The starting design is a 65-residue minibinder that lays its first strand alongside a strand of the target, with the end of its helix also in contact. The target is a protein from Oryza, the Retrovirus-related Pol polyprotein from transposon TNT 1-94-like beta-barrel domain-containing protein. All structures and effects on binding here are computed, not measured.

Target sequence: MGSYPAFQVSPEEAAKGKWYIATAATNHMTRDQSLISDLKPVTGRVVGGGNGAGLQVHGSGAVNTEMVAIPDVWYVPGINCNLVSVGQLCQLGLEVSIFRGVCTVTRASDGSVVGKANRSGAVYESEPHQGNFLFLVA

Starting design: GVRVTFLALNRARAEFPDPNSDDPDKLVWALFERDPKTGKWTPIDRSPNGEPNEEVYRQVLAAFQ

Predicted starting complex, target first:
């Protein structure tokens, strides 16, 4: 059973398709199946929210960016916003570093930067350049 | 400032200036572990002089939001 944070964005913000880096997310999740390559159906898998209600996982696949292919992203049509899991990034050999309000995702093997996010209130919003996969935390 | 690096879902490292040095580039570190049942982060290891003070703790906890 997966988990996602209690953090929610307004419907207007959710419609912008931004990604949010979340330490409380066990898996990468998106409500937009068009972002996932090689989507495979998933049954019997549920994600629990900080607010209690479970959401059904409908599929799983990869999201490809210019910098990296991110595997094991769950398609969850009921999720409030697109989420990047810090834990899954670490499993890929990436590190997530926060310094002076900036979240930087680097490849642990050589220190190269694969993504950045800036703090916006209590969350980190991804920067919109170089790929479409950069992220925020609540 | 304090740099917080997440190494895994329940593991993070804080790096900050050595409080016993005048060199701002001389860093020390503390390692934190998250209890998956409570969500509480506590230090589990450190370098010499790497004991987190109140300010370091505050910055680390803010990063875990």
């Amino acid at each position: 059973m997966g988990s996602y944070p209690a953090f929610q964005v307004s419907p207007e913000e959710a419609a912008k398709g931004k990604w949010y880096i979340a330490t409380a997310a066990t898996n990468h999740m998106t409500r937009d199946q068009s972002l996932i390559s090689d989507l495979k159906p998933v049954t019997g898998r549920v994600v629990g929210g900080g607010n209690g209600a479970g959401l059904q996982v409908h599929g799983s696949g990869a999201v490809n960016t210019e910098m990296v292919a991110i595997p094991d992203v769950w398609y969850v049509p009921g999720i409030n916003c697109n989420l990047v899991s810090v834990g899954q990034l670490c499993q890929l050999g990436l590190e997530v570093s926060i310094f002076r309000g900036v979240c930087t995702v680097t490849r642990a093997s050589d220190g190269s930067v694969v993504g950045k996010a800036n703090r916006s209130g209590a969350v980190y919003e991804s920067e919109p350049h170089q790929g479409n996969f950069l992220f925020l935390v609540a | 400032g304090v740099r917080v690096t997440f190494l895994a879902l329940n593991r993070a490292r804080a790096e900050f200036p050595d409080p016993n040095s005048d060199d701002p580039d001389k860093l020390v570190w503390a390692l934190f572990e998250r209890d998956p049942k409570t969500g509480k982060w506590t230090p589990i290891d450190r370098s010499p002089n790497g004991e987190p003070n109140e300010e370091v703790y505050r910055q680390v906890l803010a990063a875990f939001q």

Binder Val4 and Phe6 form backbone hydrogen bonds with target Ile98 and Val96, respectively. The Phe6 ring sits among target Thr23, Val86, Val96 and Ile98. Binder Thr5 hydrogen-bonds to target Ser97 and touches target Glu95, Arg3 rests on target Phe99, and Leu9 meets target Gly87. In the binder's helix, Ala62 makes a backbone hydrogen bond to target Arg119, and Ala63 touches target Ile98. Each mutant is built on the current lead, initially this design, and compared with it.

## Mutant 1

Q: What does Arg3His do in the binder's first strand?

A: The predicted effect is negative, and the edit is dropped. Histidine still lies against target Phe99, so the contacts do not explain the loss. Arginine's length or charge may matter.

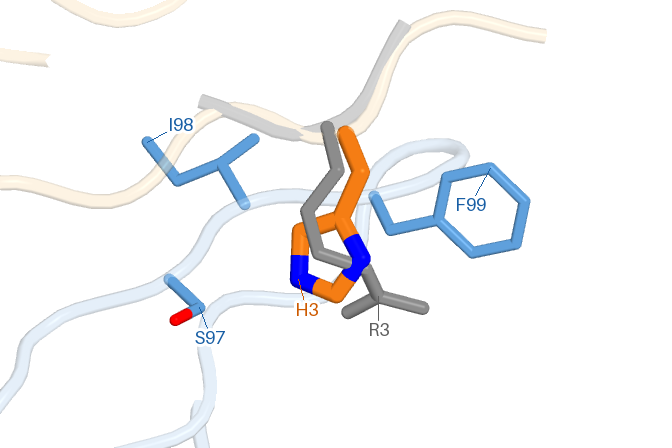
Arg3His near target Ser97, Ile98 and Phe99, with the old side chain gray, the new one orange and target residues blue. The close-ups each come from a single predicted structure, whose polar contacts are dashed; the text counts only contacts that most of the models share.

## Mutant 2

Q: How does Gln65Glu fare at the binder's C-terminus?

A: The prediction is essentially unchanged, and Gln65 stays. Glutamine only grazes target Ala138 and glutamate finds no lasting partner, so there seems little to lose or gain.

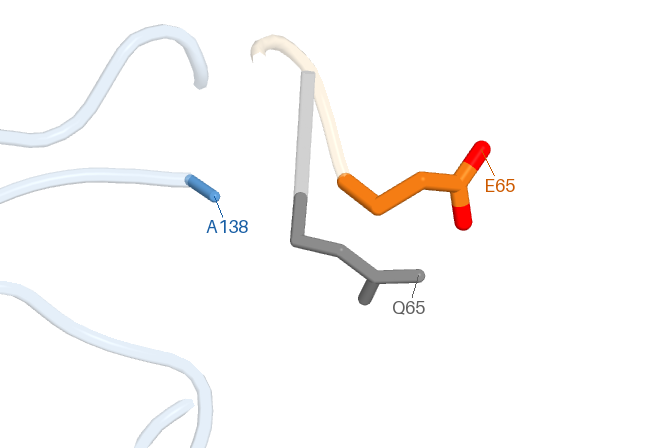
Gln65Glu beside target Ala138.

## Mutant 3

Q: What follows from Val4Gln/Phe6Ile, both in the pairing strand?

A: This mutant is predicted to bind far worse and is discarded. The backbone pairing survives, but Ile6 reaches only target Val86 and Val96, giving up Thr23 and Ile98. Binder Ala63 trades target Ile98 for a backbone bond to target Thr23. Isoleucine probably fills the ring's space poorly, though Gln4 may share the blame.

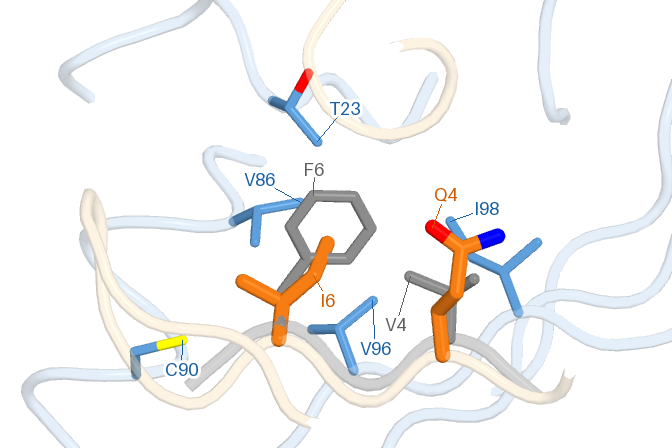
Val4Gln/Phe6Ile with target Thr23, Val86, Val96 and Ile98.

## Mutant 4

Q: Phe6Ser/Ala62Val alters both strand and helix. What is the result?

A: It comes out behind in the prediction, so neither edit is kept. Ser6 holds the backbone bond to target Val96 but loses all the ring's packing, and Val62 lacks the bond to target Arg119. A small polar residue plausibly leaves the hydrophobic patch uncovered, but the two effects cannot be separated.

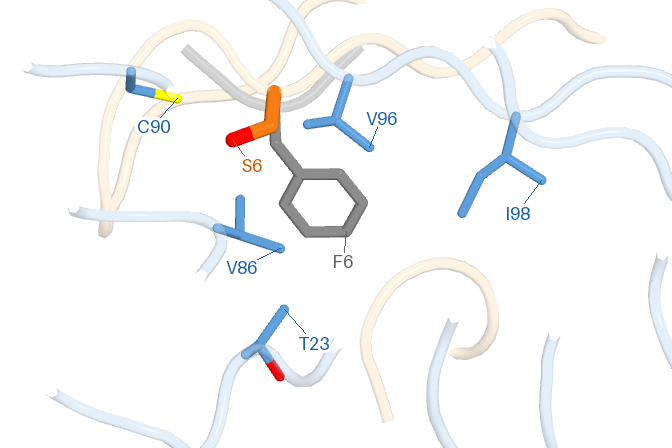
Phe6Ser with target Thr23, Val86, Val96 and Ile98.

## Mutant 5

Q: How does the strand respond to Arg3Gln/Thr5Ile?

A: By the model, the mutant is much less likely to bind, and the current lead stands. Gln3 keeps target Phe99 and adds a hydrogen bond to target Ser97. Ile5, lacking threonine's hydroxyl, loses its own bond to that serine and only skims the target strand. Either edit could be responsible.

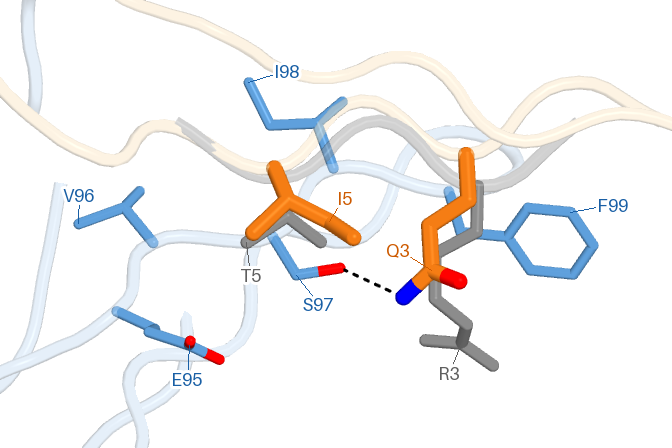
Arg3Gln/Thr5Ile along target Glu95 to Phe99.

## Mutant 6

Q: What about Arg3Ala/Leu9Lys, in the strand and the following loop?

A: It comes out about level in the prediction and is not adopted. Ala3 still meets target Phe99, Lys9 still meets target Gly87, and binder Leu7 gains contact with target Glu95. Either alanine is tolerated or lysine offsets its cost.

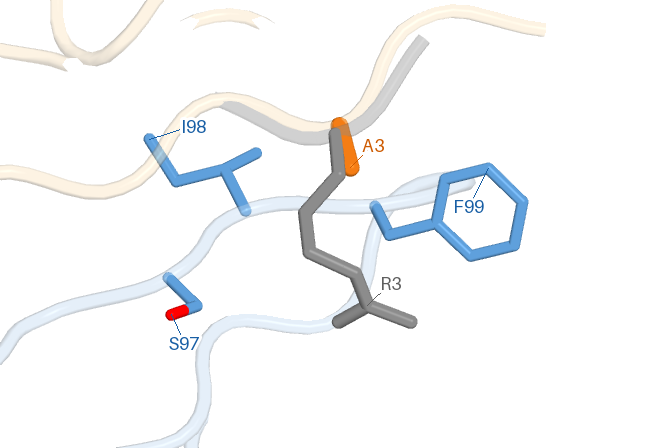
Arg3Ala near target Ser97, Ile98 and Phe99.

## Mutant 7

Q: What does Gln65Met do at the end of the chain?

A: The predicted effect is positive, and this becomes the current lead. Where glutamine brushed target Ala138, Met65 settles against target Ala122 and forms backbone hydrogen bonds with target Thr23 and Ala24. Its nonpolar side chain may seat the tail where the backbone can pair, which glutamate did not achieve. Elsewhere, Leu7 gains target Glu95, while Phe6 loses packing with target Val96 and Ala63 with target Ile98.

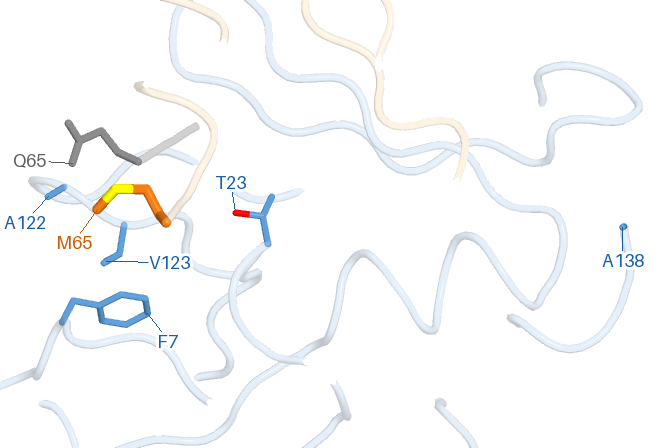
Gln65Met with target Phe7, Thr23, Ala122, Val123 and Ala138.

## Mutant 8

Q: With Met65 in place, how does the strand pair Val4Gln/Phe6Leu fare?

A: It falls far behind in the prediction and is set aside. The strands stay paired, but Leu6 keeps target Val86 while losing target Thr23. Binder Met65 also loses part of its bonding to target Thr23 and Ala24. This mutant alone cannot divide the cost between the edits.

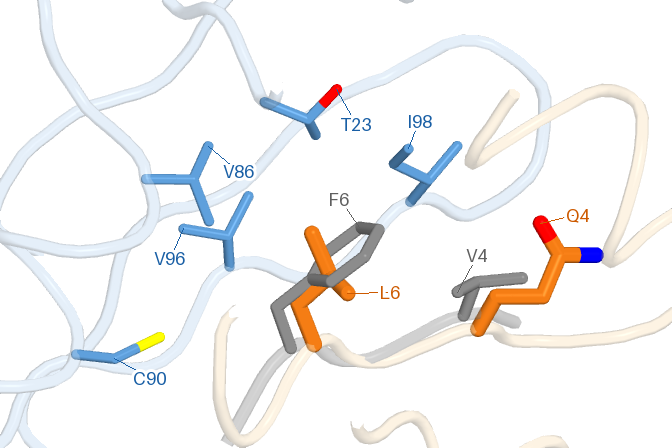
Val4Gln/Phe6Leu with target Thr23, Val86, Val96 and Ile98.

## Mutant 9

Q: Thr5Gln lengthens a polar side chain in the strand. What happens?

A: Binding is predicted to be worse, so Thr5 stays. Glutamine hydrogen-bonds to target Glu95 but gives up the bond to target Ser97 and the close fit against both. Threonine's short, branched shape favors strands and probably places its hydroxyl well for the serine.

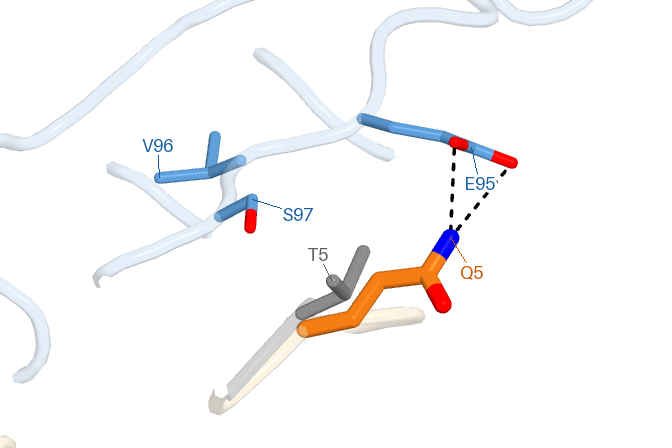
Thr5Gln opposite target Glu95, Val96 and Ser97.

## Mutant 10

Q: What does Phe6Leu do alone?

A: The model makes it less likely to bind, and Phe6 is retained. Leucine again keeps target Val86 and loses target Thr23, and Met65 loses its bond to target Ala24. Hydrophobicity without the ring's reach seems insufficient. Mutant 8 fell further from the same lead, which suggests that Val4Gln carries its own cost, perhaps because valine better supports the strand.

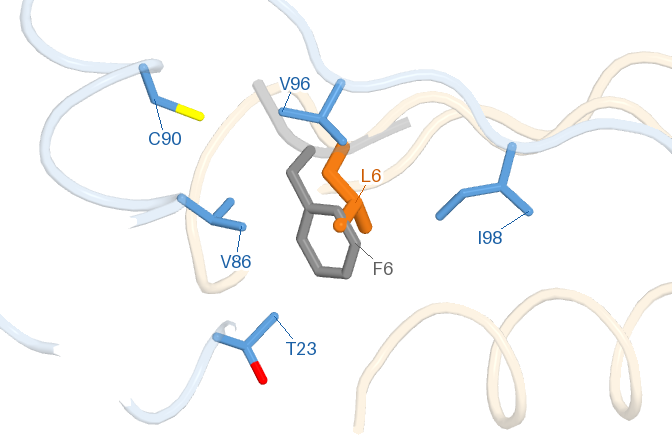
Phe6Leu with target Thr23, Val86, Val96 and Ile98.

## Mutant 11

Q: Leu7Gly removes a side chain from the strand. Does it matter?

A: The predicted effect is roughly neutral, and the current lead keeps Leu7. Leucine leans on target Glu95, whereas glycine hardly reaches target Cys90 or Glu95. That contact between a nonpolar and a charged residue apparently contributes little.

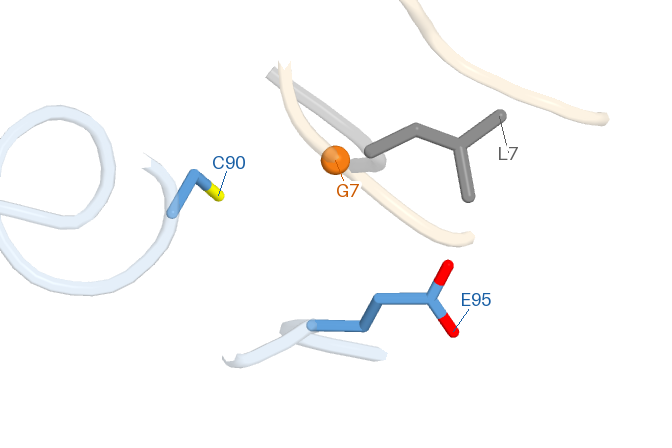
Leu7Gly near target Cys90 and Glu95.

## Mutant 12

Q: How does Arg3Leu, a nonpolar replacement in the strand, perform?

A: The predicted effect is strongly negative, and Arg3 remains. Leucine still touches target Phe99, while Thr5 loses packing with target Ser97 and Leu7 with target Glu95. Phe6 and Met65 even gain contacts, with target Val96 and Phe7 respectively. These shifts do not readily explain so large a drop.

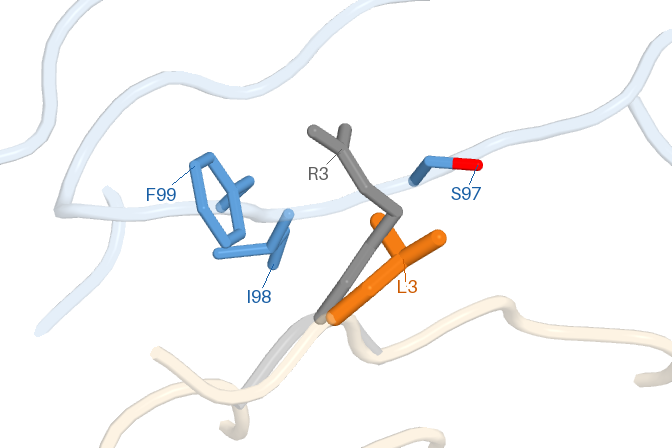
Arg3Leu near target Ser97, Ile98 and Phe99.

## Mutant 13

Q: What comes of Leu9Arg/Ala63Leu, in the loop and the helix?

A: The mutant is predicted to bind better, and both edits join the current lead. Leu9 had only fleeting contact with target Gly87; Arg9 lies against it and hydrogen-bonds to target Gln91 and the backbone of target Thr26. Leu63 keeps the backbone bond to target Thr23 and reaches the hydrophobic target Ile98. Either gain may outweigh the bonding that Met65 loses at target Thr23 and Ala24.

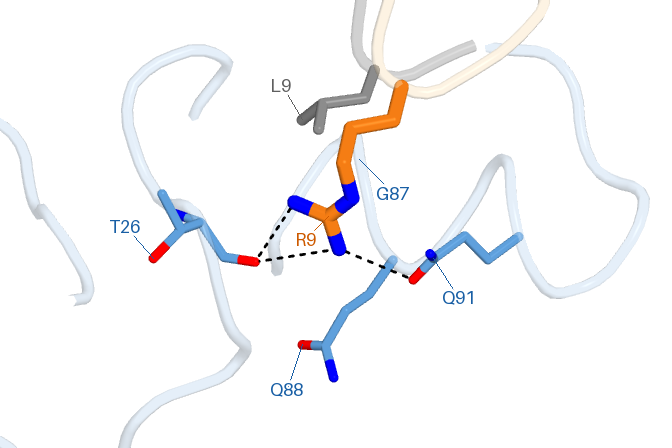
Leu9Arg with target Thr26, Gly87, Gln88 and Gln91.

## Mutant 14

Q: Where does Thr5Asn/Met65Val, in the strand and tail, land?

A: It lands behind in the prediction and is not carried forward. Met65 scarcely contacts target Ala24 in this lead, whereas Val65 bonds through its backbone to target Thr23 and Ala24 and touches target Ala122. Asn5 still hydrogen-bonds to target Ser97 but no longer nestles against it. A cost at position 5 would fit the earlier mutants, though it is not isolated here.

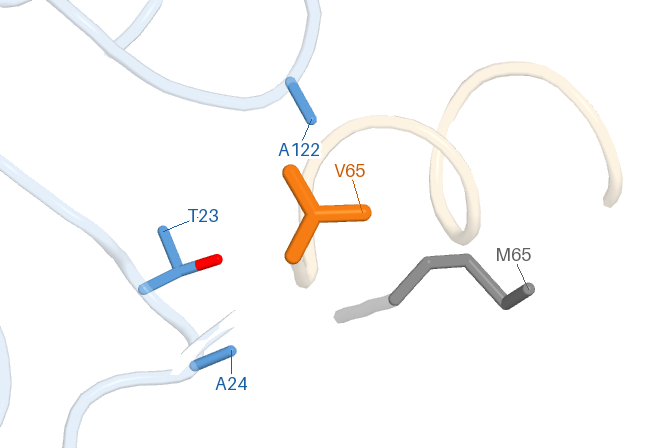
Met65Val with target Thr23, Ala24 and Ala122.

## Mutant 15

Q: Phe6Gln swaps the strand's ring for an amide. What is the effect?

A: Predicted binding is far worse, so the edit is rejected. Gln6 retains target Val86 and the backbone bond to target Val96 but loses target Thr23, and Arg9 lets go of target Gln91. A polar amide is probably costly to bury in this largely nonpolar patch.

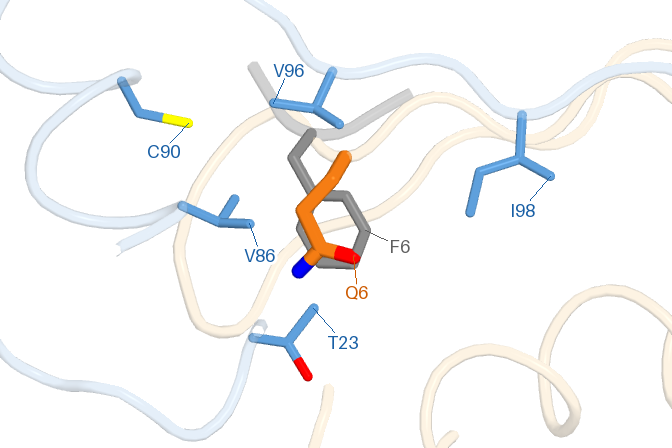
Phe6Gln with target Thr23, Val86, Val96 and Ile98.

## Mutant 16

Q: How does the strand take Leu7Pro?

A: The predicted effect is negative, and Leu7 stays. Pro7 loses target Glu95, and the hydrogen bonds from Thr5 to target Ser97 and from Phe6 to target Val96 disappear. Since glycine was tolerated, the likely cause is proline's constrained backbone distorting the strand.

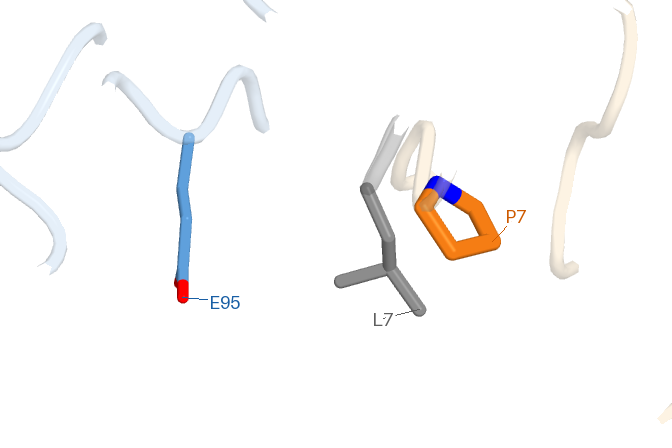
Leu7Pro beside target Glu95.

## Mutant 17

Q: What does Phe64Asp do in the binder's tail?

A: It comes out ahead in the prediction and becomes the current lead. Phenylalanine only brushed target Thr23, whereas aspartate hydrogen-bonds to it. Arg9 moves to the backbone of that same threonine, leaving target Thr26, Gly87 and Gln91, and Phe6 regains target Ile98. A short hydrogen-bond acceptor seems to suit this spot better than an underused ring.

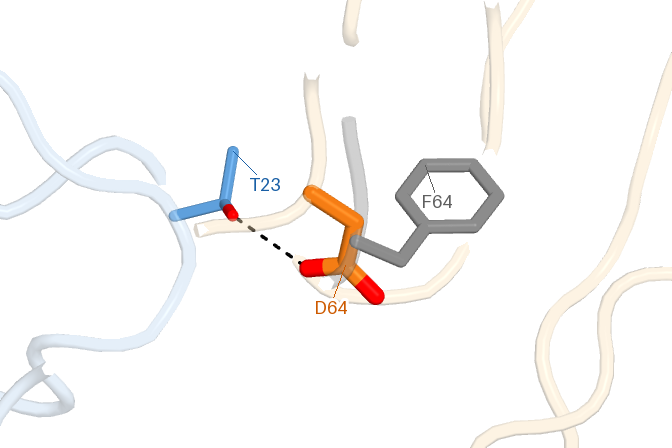
Phe64Asp beside target Thr23.

## The resulting design

The best design carries Leu9Arg/Ala63Leu/Phe64Asp/Gln65Met and is predicted to bind far better than the start, with a confidently modelled interface.

Final sequence: GVRVTFLARNRARAEFPDPNSDDPDKLVWALFERDPKTGKWTPIDRSPNGEPNEEVYRQVLALDM

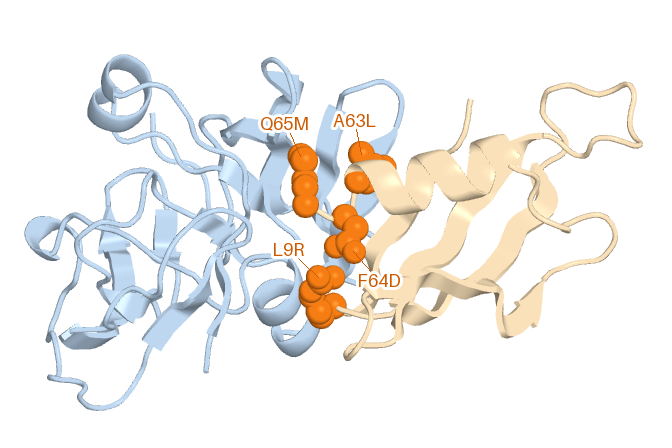
The final complex, with the target pale blue, the binder pale orange and side chains that differ from the start as orange spheres.

The predictions favor a binder strand that pairs with target Val96 and Ile98 through positions 4 and 6. They prefer valine at 4, threonine at 5 facing target Ser97, and phenylalanine at 6 spanning target Thr23, Val86 and Ile98. Arginine is the safest choice at 3, beside target Phe99, while position 7 can do without a side chain.

Around that strand, they favor a small hydrogen-bond acceptor at 64 for target Thr23, and methionine at 65, which in the final model touches target Phe7, Ala122 and Val123 and pairs with the backbone of target Thr23 and Ala24. A long hydrogen-bond donor at 9 and a leucine at 63, against target Ile98 and Tyr124, are supported only as a pair. The predictions argue against smaller or polar residues at 6, replacing Thr5, glutamine at 4, histidine or leucine at 3, and proline at 7.